Our target is a putative nucleic acid-binding protein from Chelatococcus, or possibly one domain of it: MTSPTKVYCDTNIFIAAMEMQGGLSDQAWQVLDAVDEGRLVAVTSELSLAEVLVKPLAARDRKLADSYEGLIASRSCFEVLAVERAVLVRAASLRADRPGLKLPDAIHVATALSGECRFFPTTDKRLAVPPPLTALDLGPHLLQKIVRGAP

Our starting binder is an antibody Fv: VH: QVQLVESGGGVVQPGRSLRLSCAASGFFILLIDMHWVRQAPGKGLEWVAVMKFPRNDTDYVDSVKGRFTISRDNSKNTLYLQMNRLRAEDTAVYYCARDNREIDPDTGRYIRAGMGVWGQGTTVTVSS VL: DIQMTQSPSSLSASVGDRVTITCRASQGISKYLGWYQQKPGKAPKRLIYAASNLESGVPSRFSGSGSGTEFTLTISSVQPEDFVTYYCLQGYSTPWTFGGGTKVEIK

In silico complex, binder last:
């Protein structure tokens, strides 16, 4: 009866999974594998694609760029939302209320709200997210916290 | 449910080509390394090829290099093996398999732990 | 290429016997060794990964040990369903290579 928990994935999760090794990569993959298996629902923004492609395109690494384009595409339990006017208006409101919130972060947070996400995993300790979102550290036990509904 | 289903096997003459398909469900093949393994009648298992995540790097057993090509179509969630210039010794059941991520209990890190999910196989017979 | 030498090629056992199968690698492969079971007409099934880690759902009578070049699969008390064929696989470097297999037969 209970629907799977919905999590927002920003650019950092995708980069950790695809380009890093170690604990952050492992945590990112546990989340992405859970989504792939239908145990979670994930939402991201098309903005994430623009952000992840910069390095591989600059390095002429077309294979990695192609993999990011495949990864950041809507499929079962994984929604990639457009950066539409309503999202941009909400992002502006978030920035008006929070000095220092950068536009890309505001777009991600606005998209997470539009997607009705519960959790926002991040490596940025300074990122404040409005209710009902809860920011979670991209670190040990992330998947367990998401599945249990976080303390 | 995670599942792999191979198709495209058949009986062909030496020198001909076949294309095997492996349709995946319950996971996205872009996100993981995928393999082909074969087994000749009455013989053991032989690893054939891999398509590696994330850059689609490939490698092959020496006996098929230059003749076989592994590929995938992410929009169809399907792995392929193009087999050209087939020989009698290519006669086998061909399996596709998923490389699984597992936690290494010694380090606490994810590792690639070999082929944890297998299809049921498709039979290729190369004979005159 | 890494050669995997699996022994014995076949063995006979009675239900309840302890069965030991070994694999030797031609060079060090750390612990990147898996054990697979194959029933006639079926696809292989992984039993053990990374030399000693039991796959979920595999009975505790199966265990693996070893590192470097010498590896052992042990069945502590063989059961009727265990009289099938077993393979080791090195996943250290491509091309990956299987051992030659061990057929476990009922005495």
């Amino acid at each position: 009866m209970t629907s799977p928990t919905k999590v927002y994935c920003d650019t950092n999760i995708f980069i950790a999974a695809m380009e890093m090794q170690g604990g952050l990569s492992d945590q990112a993959w546990q989340v992405l594998d859970a989504v792939d298996e239908g145990r979670l629902v994930a939402v991201t923004s098309e903005l994430s694609l623009a952000e992840v492609l910069v390095k591989p395109l600059a390095a002429r690494d077309r294979k990695l760029a192609d993999s990011y384009e495949g990864l950041i595409a809507s499929r079962s339990c994984f929604e990639v939302l457009a950066v539409e006017r309503a999202v941009l208006v909400r992002a502006a409101s978030l920035r008006a209320d929070r000095p220092g919130l950068k536009l890309p972060d505001a777009i991600h947070v606005a998209t997470a709200l539009s997607g009705e996400c519960r959790f926002f995993p991040t490596t940025d300790k300074r990122l404040a997210v409005p209710p009902p979102l809860t920011a979670l550290d991209l670190g040990p036990h992330l998947l367990q916290k998401i599945v249990r509904g976080a303390p | 449910q995670v599942q792999l289903v191979e198709s495209g096997g058949g009986v062909v003459q030496p020198g001909r080509s076949l294309r095997l398909s492996c349709a995946a469900s319950g996971f996205f093949i872009l996100l993981i390394d995928m393999h082909w393994v074969r087994q000749a009648p009455g013989k053991g298992l032989e690893w054939v090829a891999v398509m590696k995540f994330p850059r689609n790097d490939t490698d092959y057993v020496d006996s098929v290099k230059g003749r076989f090509t592994i590929s995938r179509d992410n929009s169809k969630n399907t792995l392929y093996l193009q087999m050209n210039r087939l020989r009698a010794e290519d006669t086998a059941v061909y399996y596709c398999a998923r490389d699984n991520r597992e936690i290494d209990p010694d380090t606490g890190r994810y590792i690639r732990a070999g082929m944890g999910v297998w299809g049921q196989g498709t039979t290729v017979t190369v004979s005159s | 290429d890494i050669q995997m030498t699996q022994s014995p090629s076949s063995l006979s056992a009675s239900v309840g016997d302890r069965v030991t199968i070994t694999c030797r690698a031609s060079q060090g492969i750390s612990k990147y060794l898996g054990w697979y079971q194959q029933k006639p007409g079926k696809a292989p099934k992984r039993l053990i990964y990374a030399a000693s880690n039991l796959e979920s759902g595999v009975p505790s009578r199966f265990s693996g040990s070893g590192s470097g070049t010498e590896f052992t699969l042990t069945i502590s008390s063989v059961q009727p369903e265990d009289f099938v064929t077993y393979y080791c696989l090195q996943g250290y470097s491509t091309p990956w290579t299987f051992g030659g297999g061990t057929k476990v037969e009922i005495k």

We number sequentially along each chain, without an antibody numbering scheme, and mark binder residues VH or VL. Every structure and every effect on binding here is computed, not measured.

The site is mostly helical. In the middle, target Met18, Trp29 and Leu71 offer a hydrophobic surface to VH Leu30, Leu31, Phe53 and Pro54. Around it lie charges: target Asp26, Asp33 and Asp61 pair with VH Arg109, Arg101 and Arg55, respectively, and target Lys63 pairs with VH Asp57. We compare each candidate with the parent, meaning the best design so far.

## Candidate 1

We begin with VH p.Leu31Phe and VH p.Tyr110Trp, and get a poorer predicted binder. In the parent, VH Leu31 rests against target Trp29 and Leu71. VH Tyr110 lies across target Asp26, Trp29 and Gln30, its backbone hydrogen bonding to that aspartate. Larger rings may crowd these spots, but the candidate cannot be placed reliably, so that is an inference.

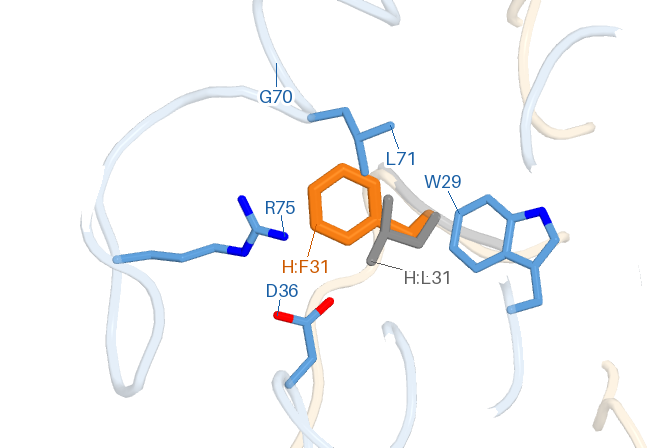
VH p.Leu31Phe, with the old side chain gray, the new one orange, and target residues including Trp29 and Leu71 blue. Each close-up shows one of several predicted models, with close polar atoms joined by dashes; the text follows the consensus of the predictions, so the two can differ.

## Candidate 2

At the same positions we try VH p.Leu31Glu and VH p.Tyr110Asp. This is a far poorer predicted binder, with no dependable bound structure. Both original side chains lean on target Trp29, so we are probably asking carboxylates to shed water against a hydrophobic surface, with acidic target residues close by.

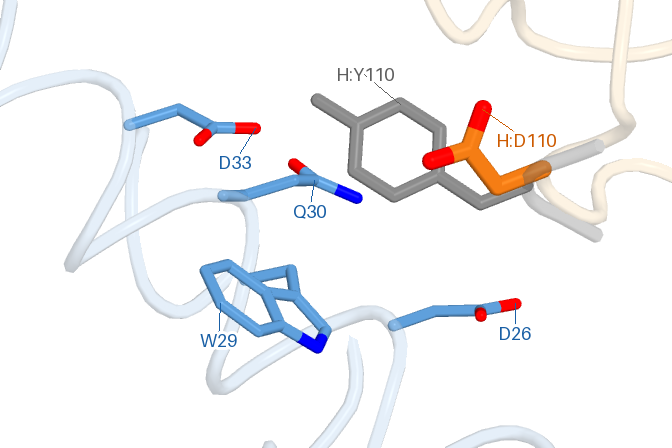
VH p.Tyr110Asp laid onto the parent's pose, beside target Asp26, Trp29, Gln30 and Asp33.

## Candidate 3

Within CDR-H3, VH p.Ile103Val and VH p.Gly108Val make a poorer predicted binder. VH residue 103 only grazes target Gln30 before and after, while VH residue 108 loses a faint contact with target Asp26. Those contacts explain little. Perhaps the loop needs the backbone freedom of glycine, which a branched valine restricts.

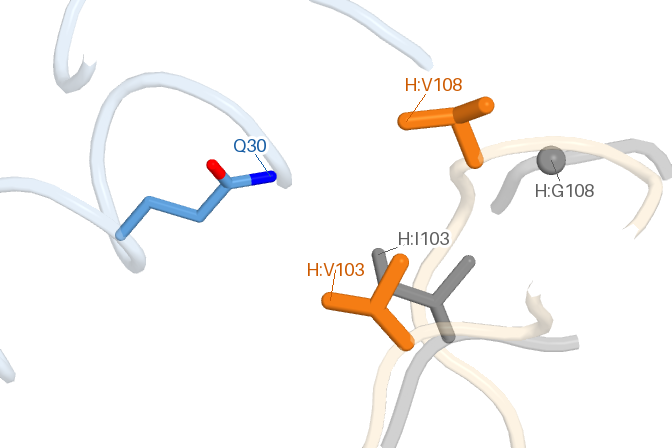
VH p.Gly108Val and VH p.Ile103Val, shown with target Gln30.

## Candidate 4

Next we pair VH p.Pro54Phe with VH p.Ile103Val, and the result is a poorer predicted binder. VH Pro54, in CDR-H2, sits against target Met18 and hydrogen bonds through its backbone to target Ser67. Replacing its compact, rigid ring could disturb both contacts, although the new pose is uncertain and the valine may share the blame.

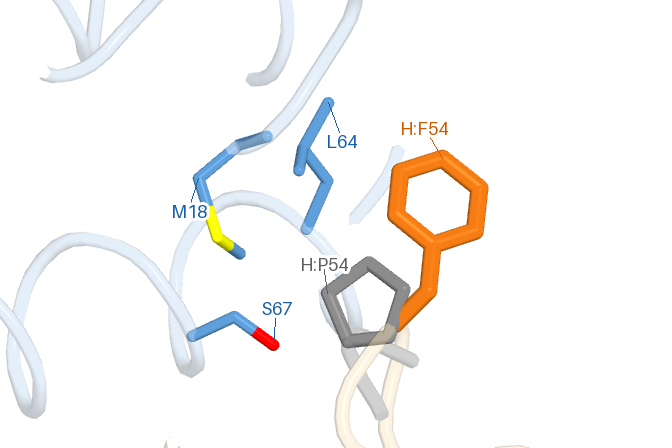
VH p.Pro54Phe near target Met18, Leu64 and Ser67.

## Candidate 5

Now take VH p.Arg55Tyr and VH p.Ile103Asp. This is a better predicted binder, and it becomes the parent. VH Tyr55 gives up the arginine's salt bridge to target Asp61 but still lies against target Lys63 and Leu64, whose aliphatic carbons suit a ring. VH Asp103 turns a glancing contact with target Gln30 into a hydrogen bond.

Elsewhere, target Glu37 gains contact with VH Val2 and a salt bridge with VH Arg98. VH Arg101 settles against target Asp33, while VH Leu31 loses its packing with target Trp29. With so much moving, we cannot credit either swap alone.

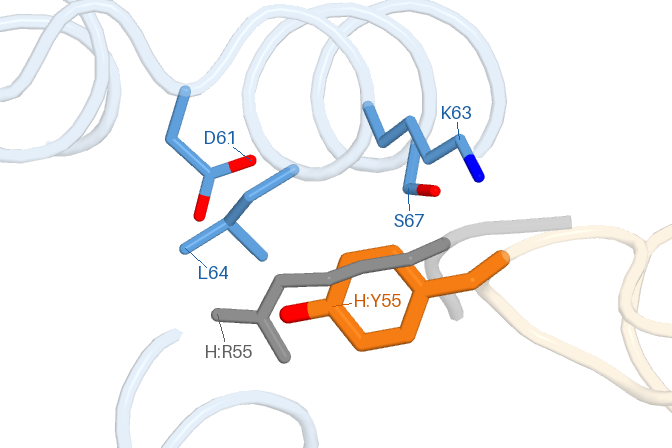
VH p.Arg55Tyr among target Asp61, Lys63, Leu64 and Ser67.

## Candidate 6

With VH p.Pro105Ser and VL p.Trp96Leu we have a better predicted binder, so both swaps are carried forward. Neither position, in CDR-H3 and CDR-L3 respectively, holds a consistent contact with the target before or after. The contacts leave this gain unexplained; an indirect effect on loop shape is one possibility.

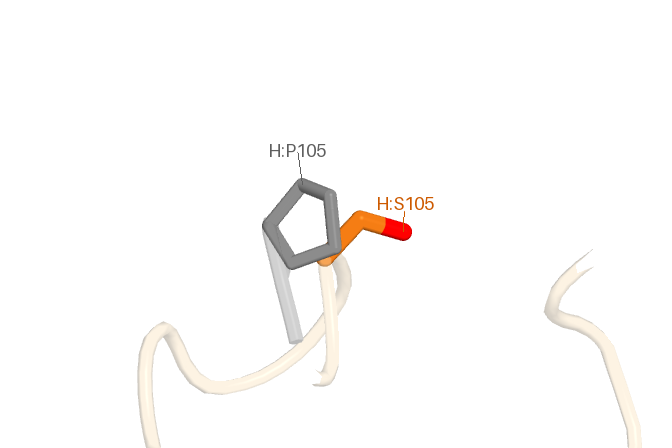
VH p.Pro105Ser, with no target residue near enough to draw.

## Candidate 7

What about VH p.Asp103Thr and VH p.Thr107Ser? We get a comparable predicted binder and keep the parent. The hydrogen bond from VH residue 103 to target Gln30 fades to a light touch, and VH residue 107 has no lasting contact either way. This suggests that the hydrogen bond is dispensable.

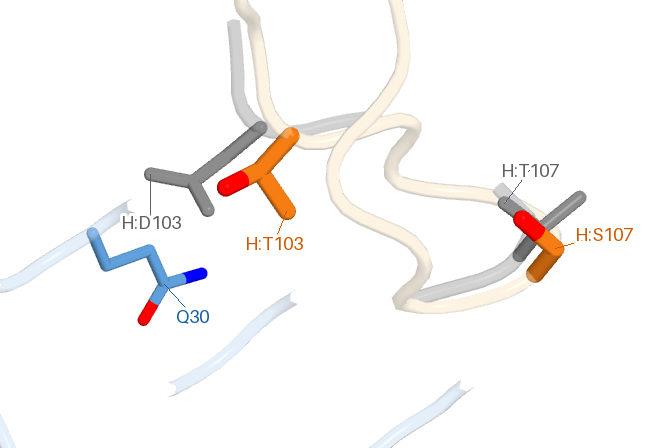
VH p.Asp103Thr and VH p.Thr107Ser, with target Gln30.

## Candidate 8

Moving to CDR-H1, VH p.Gly26Asp and VH p.Leu30Glu yield a far poorer predicted binder. In the parent, VH Gly26 skims target Asp36 and Glu37, and VH Leu30 covers target Gly70. We have no trustworthy new pose, but one added carboxylate would face like charges and the other would replace hydrophobic packing. Either could be costly.

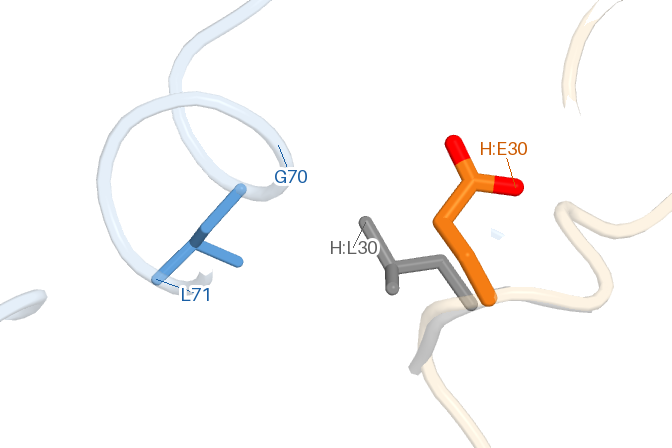
VH p.Leu30Glu laid onto the parent's pose, near target Gly70 and Leu71.

## Candidate 9

In the same loop come VH p.Phe28Thr and VH p.Ile29Leu. The candidate is a poorer predicted binder. VH Phe28 lies against target Arg75 and makes a backbone hydrogen bond to target Asp36, whereas threonine only brushes them. VH residue 29 engages the target in neither form. Aromatic rings pair well with arginine, so losing the ring is the likelier cause.

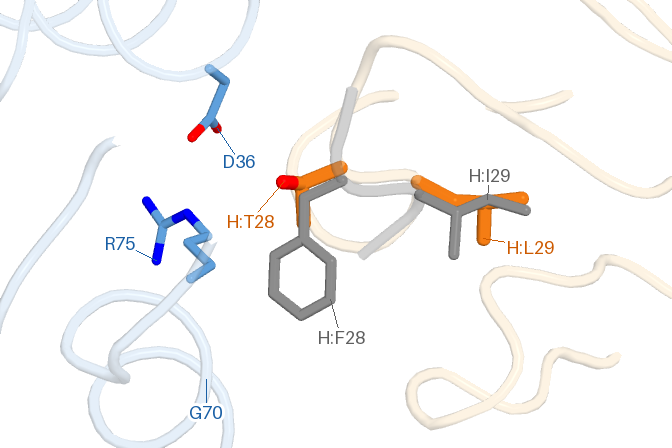
VH p.Phe28Thr and VH p.Ile29Leu, with target Asp36, Gly70 and Arg75.

## Candidate 10

Combining VH p.Phe28Tyr with VH p.Tyr110Asp gives a far poorer predicted binder, whose placement is unresolved. The first swap retains a ring that could meet target Arg75. The second removes a tyrosine that, in this parent, also touches and hydrogen bonds to target Asp33. Putting an acid between target Asp26 and Asp33 looks the more damaging change, as candidate 2 also suggests, though neither candidate isolates it.

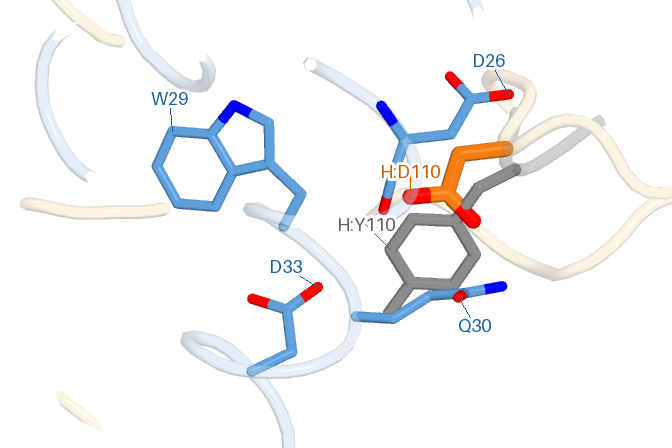
VH p.Tyr110Asp overlaid on the parent's pose, with target Asp26, Trp29, Gln30 and Asp33.

## Candidate 11

Here the swaps are VH p.Tyr55His and VH p.Tyr110Met, and we end up with a much poorer predicted binder. No reliable pose emerges, so we reason from the parent. Histidine offers less hydrophobic surface to target Lys63 and Leu64. Methionine has neither a ring for target Trp29 nor a hydroxyl for target Asp33. Notice that a large loss can occur without any added acid.

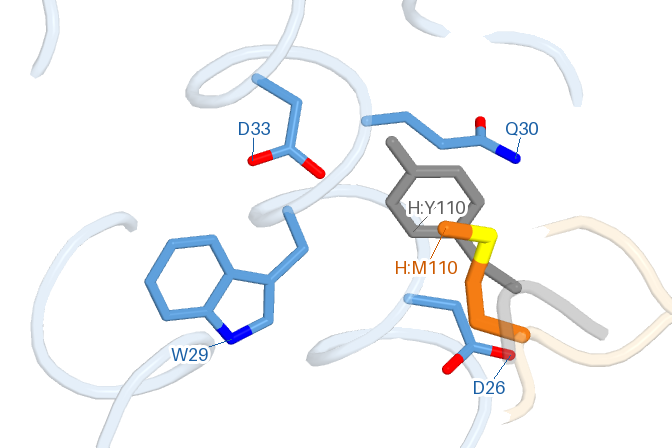
VH p.Tyr110Met beside target Asp26, Trp29, Gln30 and Asp33.

## Candidate 12

Two amides follow, VH p.Leu30Gln and VH p.Arg109Asn, making a far poorer predicted binder. In the parent, VH Arg109 stretches along target Gly22 and Asp26 and forms a salt bridge with the latter. Asparagine lacks both the reach and the charge, while glutamine would bring polarity to target Gly70. Both are plausible costs, but the candidate's structure is too uncertain to check.

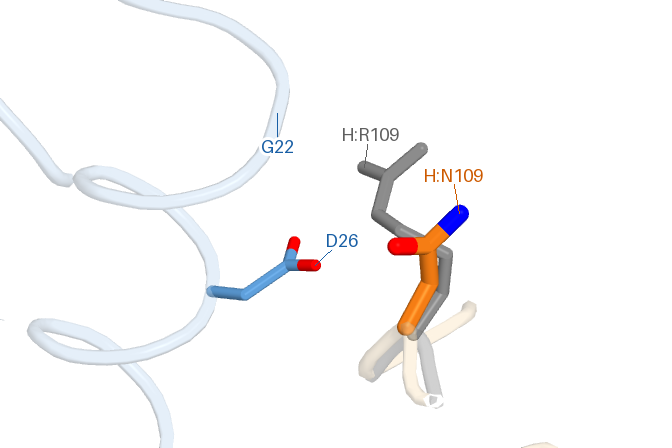
VH p.Arg109Asn with target Gly22 and Asp26.

## Candidate 13

Consider VH p.Ile32His with VL p.Gly91Ser. This is a far better predicted binder, and we adopt it as the parent. VH Ile32 has no stable target contact, and histidine just reaches target Asp33 and Asp36. VL residue 91 makes no regular contact in either form.

Next door, however, VH Leu31 regains its packing with target Trp29 and adds target Asp36. A polar histidine may suit this acidic neighbourhood and help seat CDR-H1, though the VL serine could also contribute indirectly.

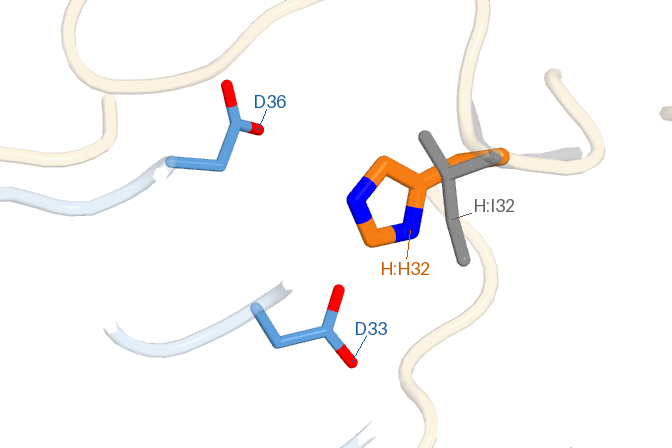
VH p.Ile32His near target Asp33 and Asp36.

## Candidate 14

From VH p.Phe27Arg and VH p.Phe28Pro we get a poorer predicted binder. Where VH Phe27 hardly meets target Asp36 and Glu37, arginine presses against both and hydrogen bonds to their backbone. VH Pro28 contacts target Asp36 and Arg75 but loses the backbone hydrogen bond, consistent with proline having no amide hydrogen.

Meanwhile, target Glu37 loses VH Val2 and its salt bridge to VH Arg98, and VH Leu31 parts from target Asp36. Those losses apparently outweigh the local gains.

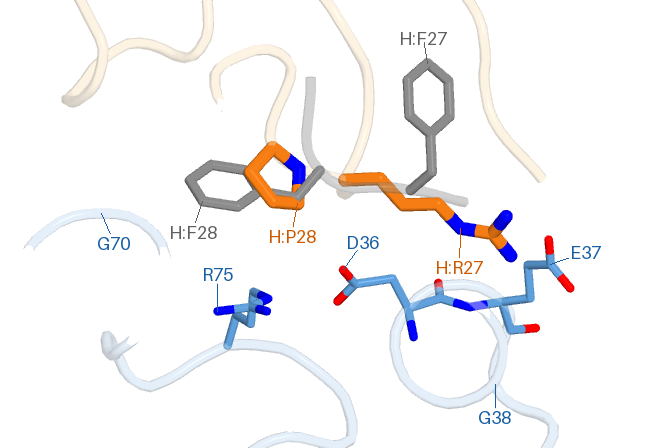
VH p.Phe27Arg and VH p.Phe28Pro, with target residues including Asp36, Glu37 and Arg75.

## What this target wants

Our best design is candidate 13, a far better predicted binder than the start. It carries VH p.Ile32His, p.Arg55Tyr, p.Ile103Asp and p.Pro105Ser, with VL p.Gly91Ser and p.Trp96Leu.

Here is its sequence: VH: QVQLVESGGGVVQPGRSLRLSCAASGFFILLHDMHWVRQAPGKGLEWVAVMKFPYNDTDYVDSVKGRFTISRDNSKNTLYLQMNRLRAEDTAVYYCARDNREDDSDTGRYIRAGMGVWGQGTTVTVSS VL: DIQMTQSPSSLSASVGDRVTITCRASQGISKYLGWYQQKPGKAPKRLIYAASNLESGVPSRFSGSGSGTEFTLTISSVQPEDFVTYYCLQSYSTPLTFGGGTKVEIK

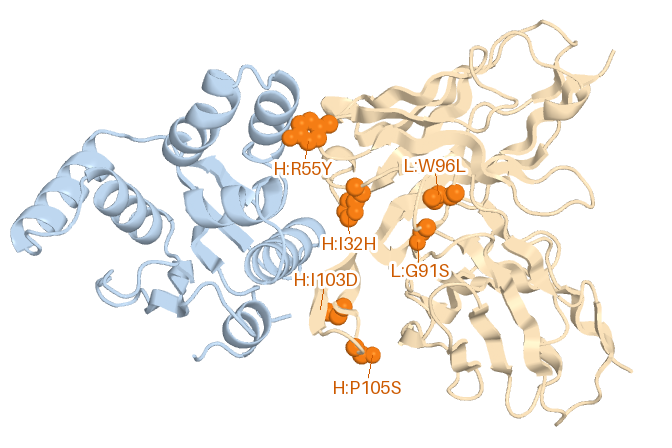
The whole final complex, target pale blue and binder pale orange, with side chains that differ from the start as orange spheres.

The predictions favor an interface carried by VH. Its centre is hydrophobic, with VH Leu30, Leu31, Phe53 and Pro54 over target Met18, Trp29, Gly70 and Leu71. Aromatic rings flank it: VH Phe28 at target Arg75, VH Tyr55 at target Lys63 and Leu64, and VH Tyr110 at target Trp29 and Asp33. Complementary charges complete it, with VH Arg98, Arg101 and Arg109 meeting target Glu37, Asp33 and Asp26, and VH Asp57 meeting target Lys63.

They also favor keeping two pairs that make little direct contact: VH His32 with VL Ser91, and VH Ser105 with VL Leu96. VH position 103 seems to accept aspartate or threonine.

Because every swap comes with a partner, warnings about single positions are inferences. Still, the predictions favor avoiding acids at VH 26, 30, 31 and 110, small residues at VH 28, and the loss of VH Arg109 or Tyr110.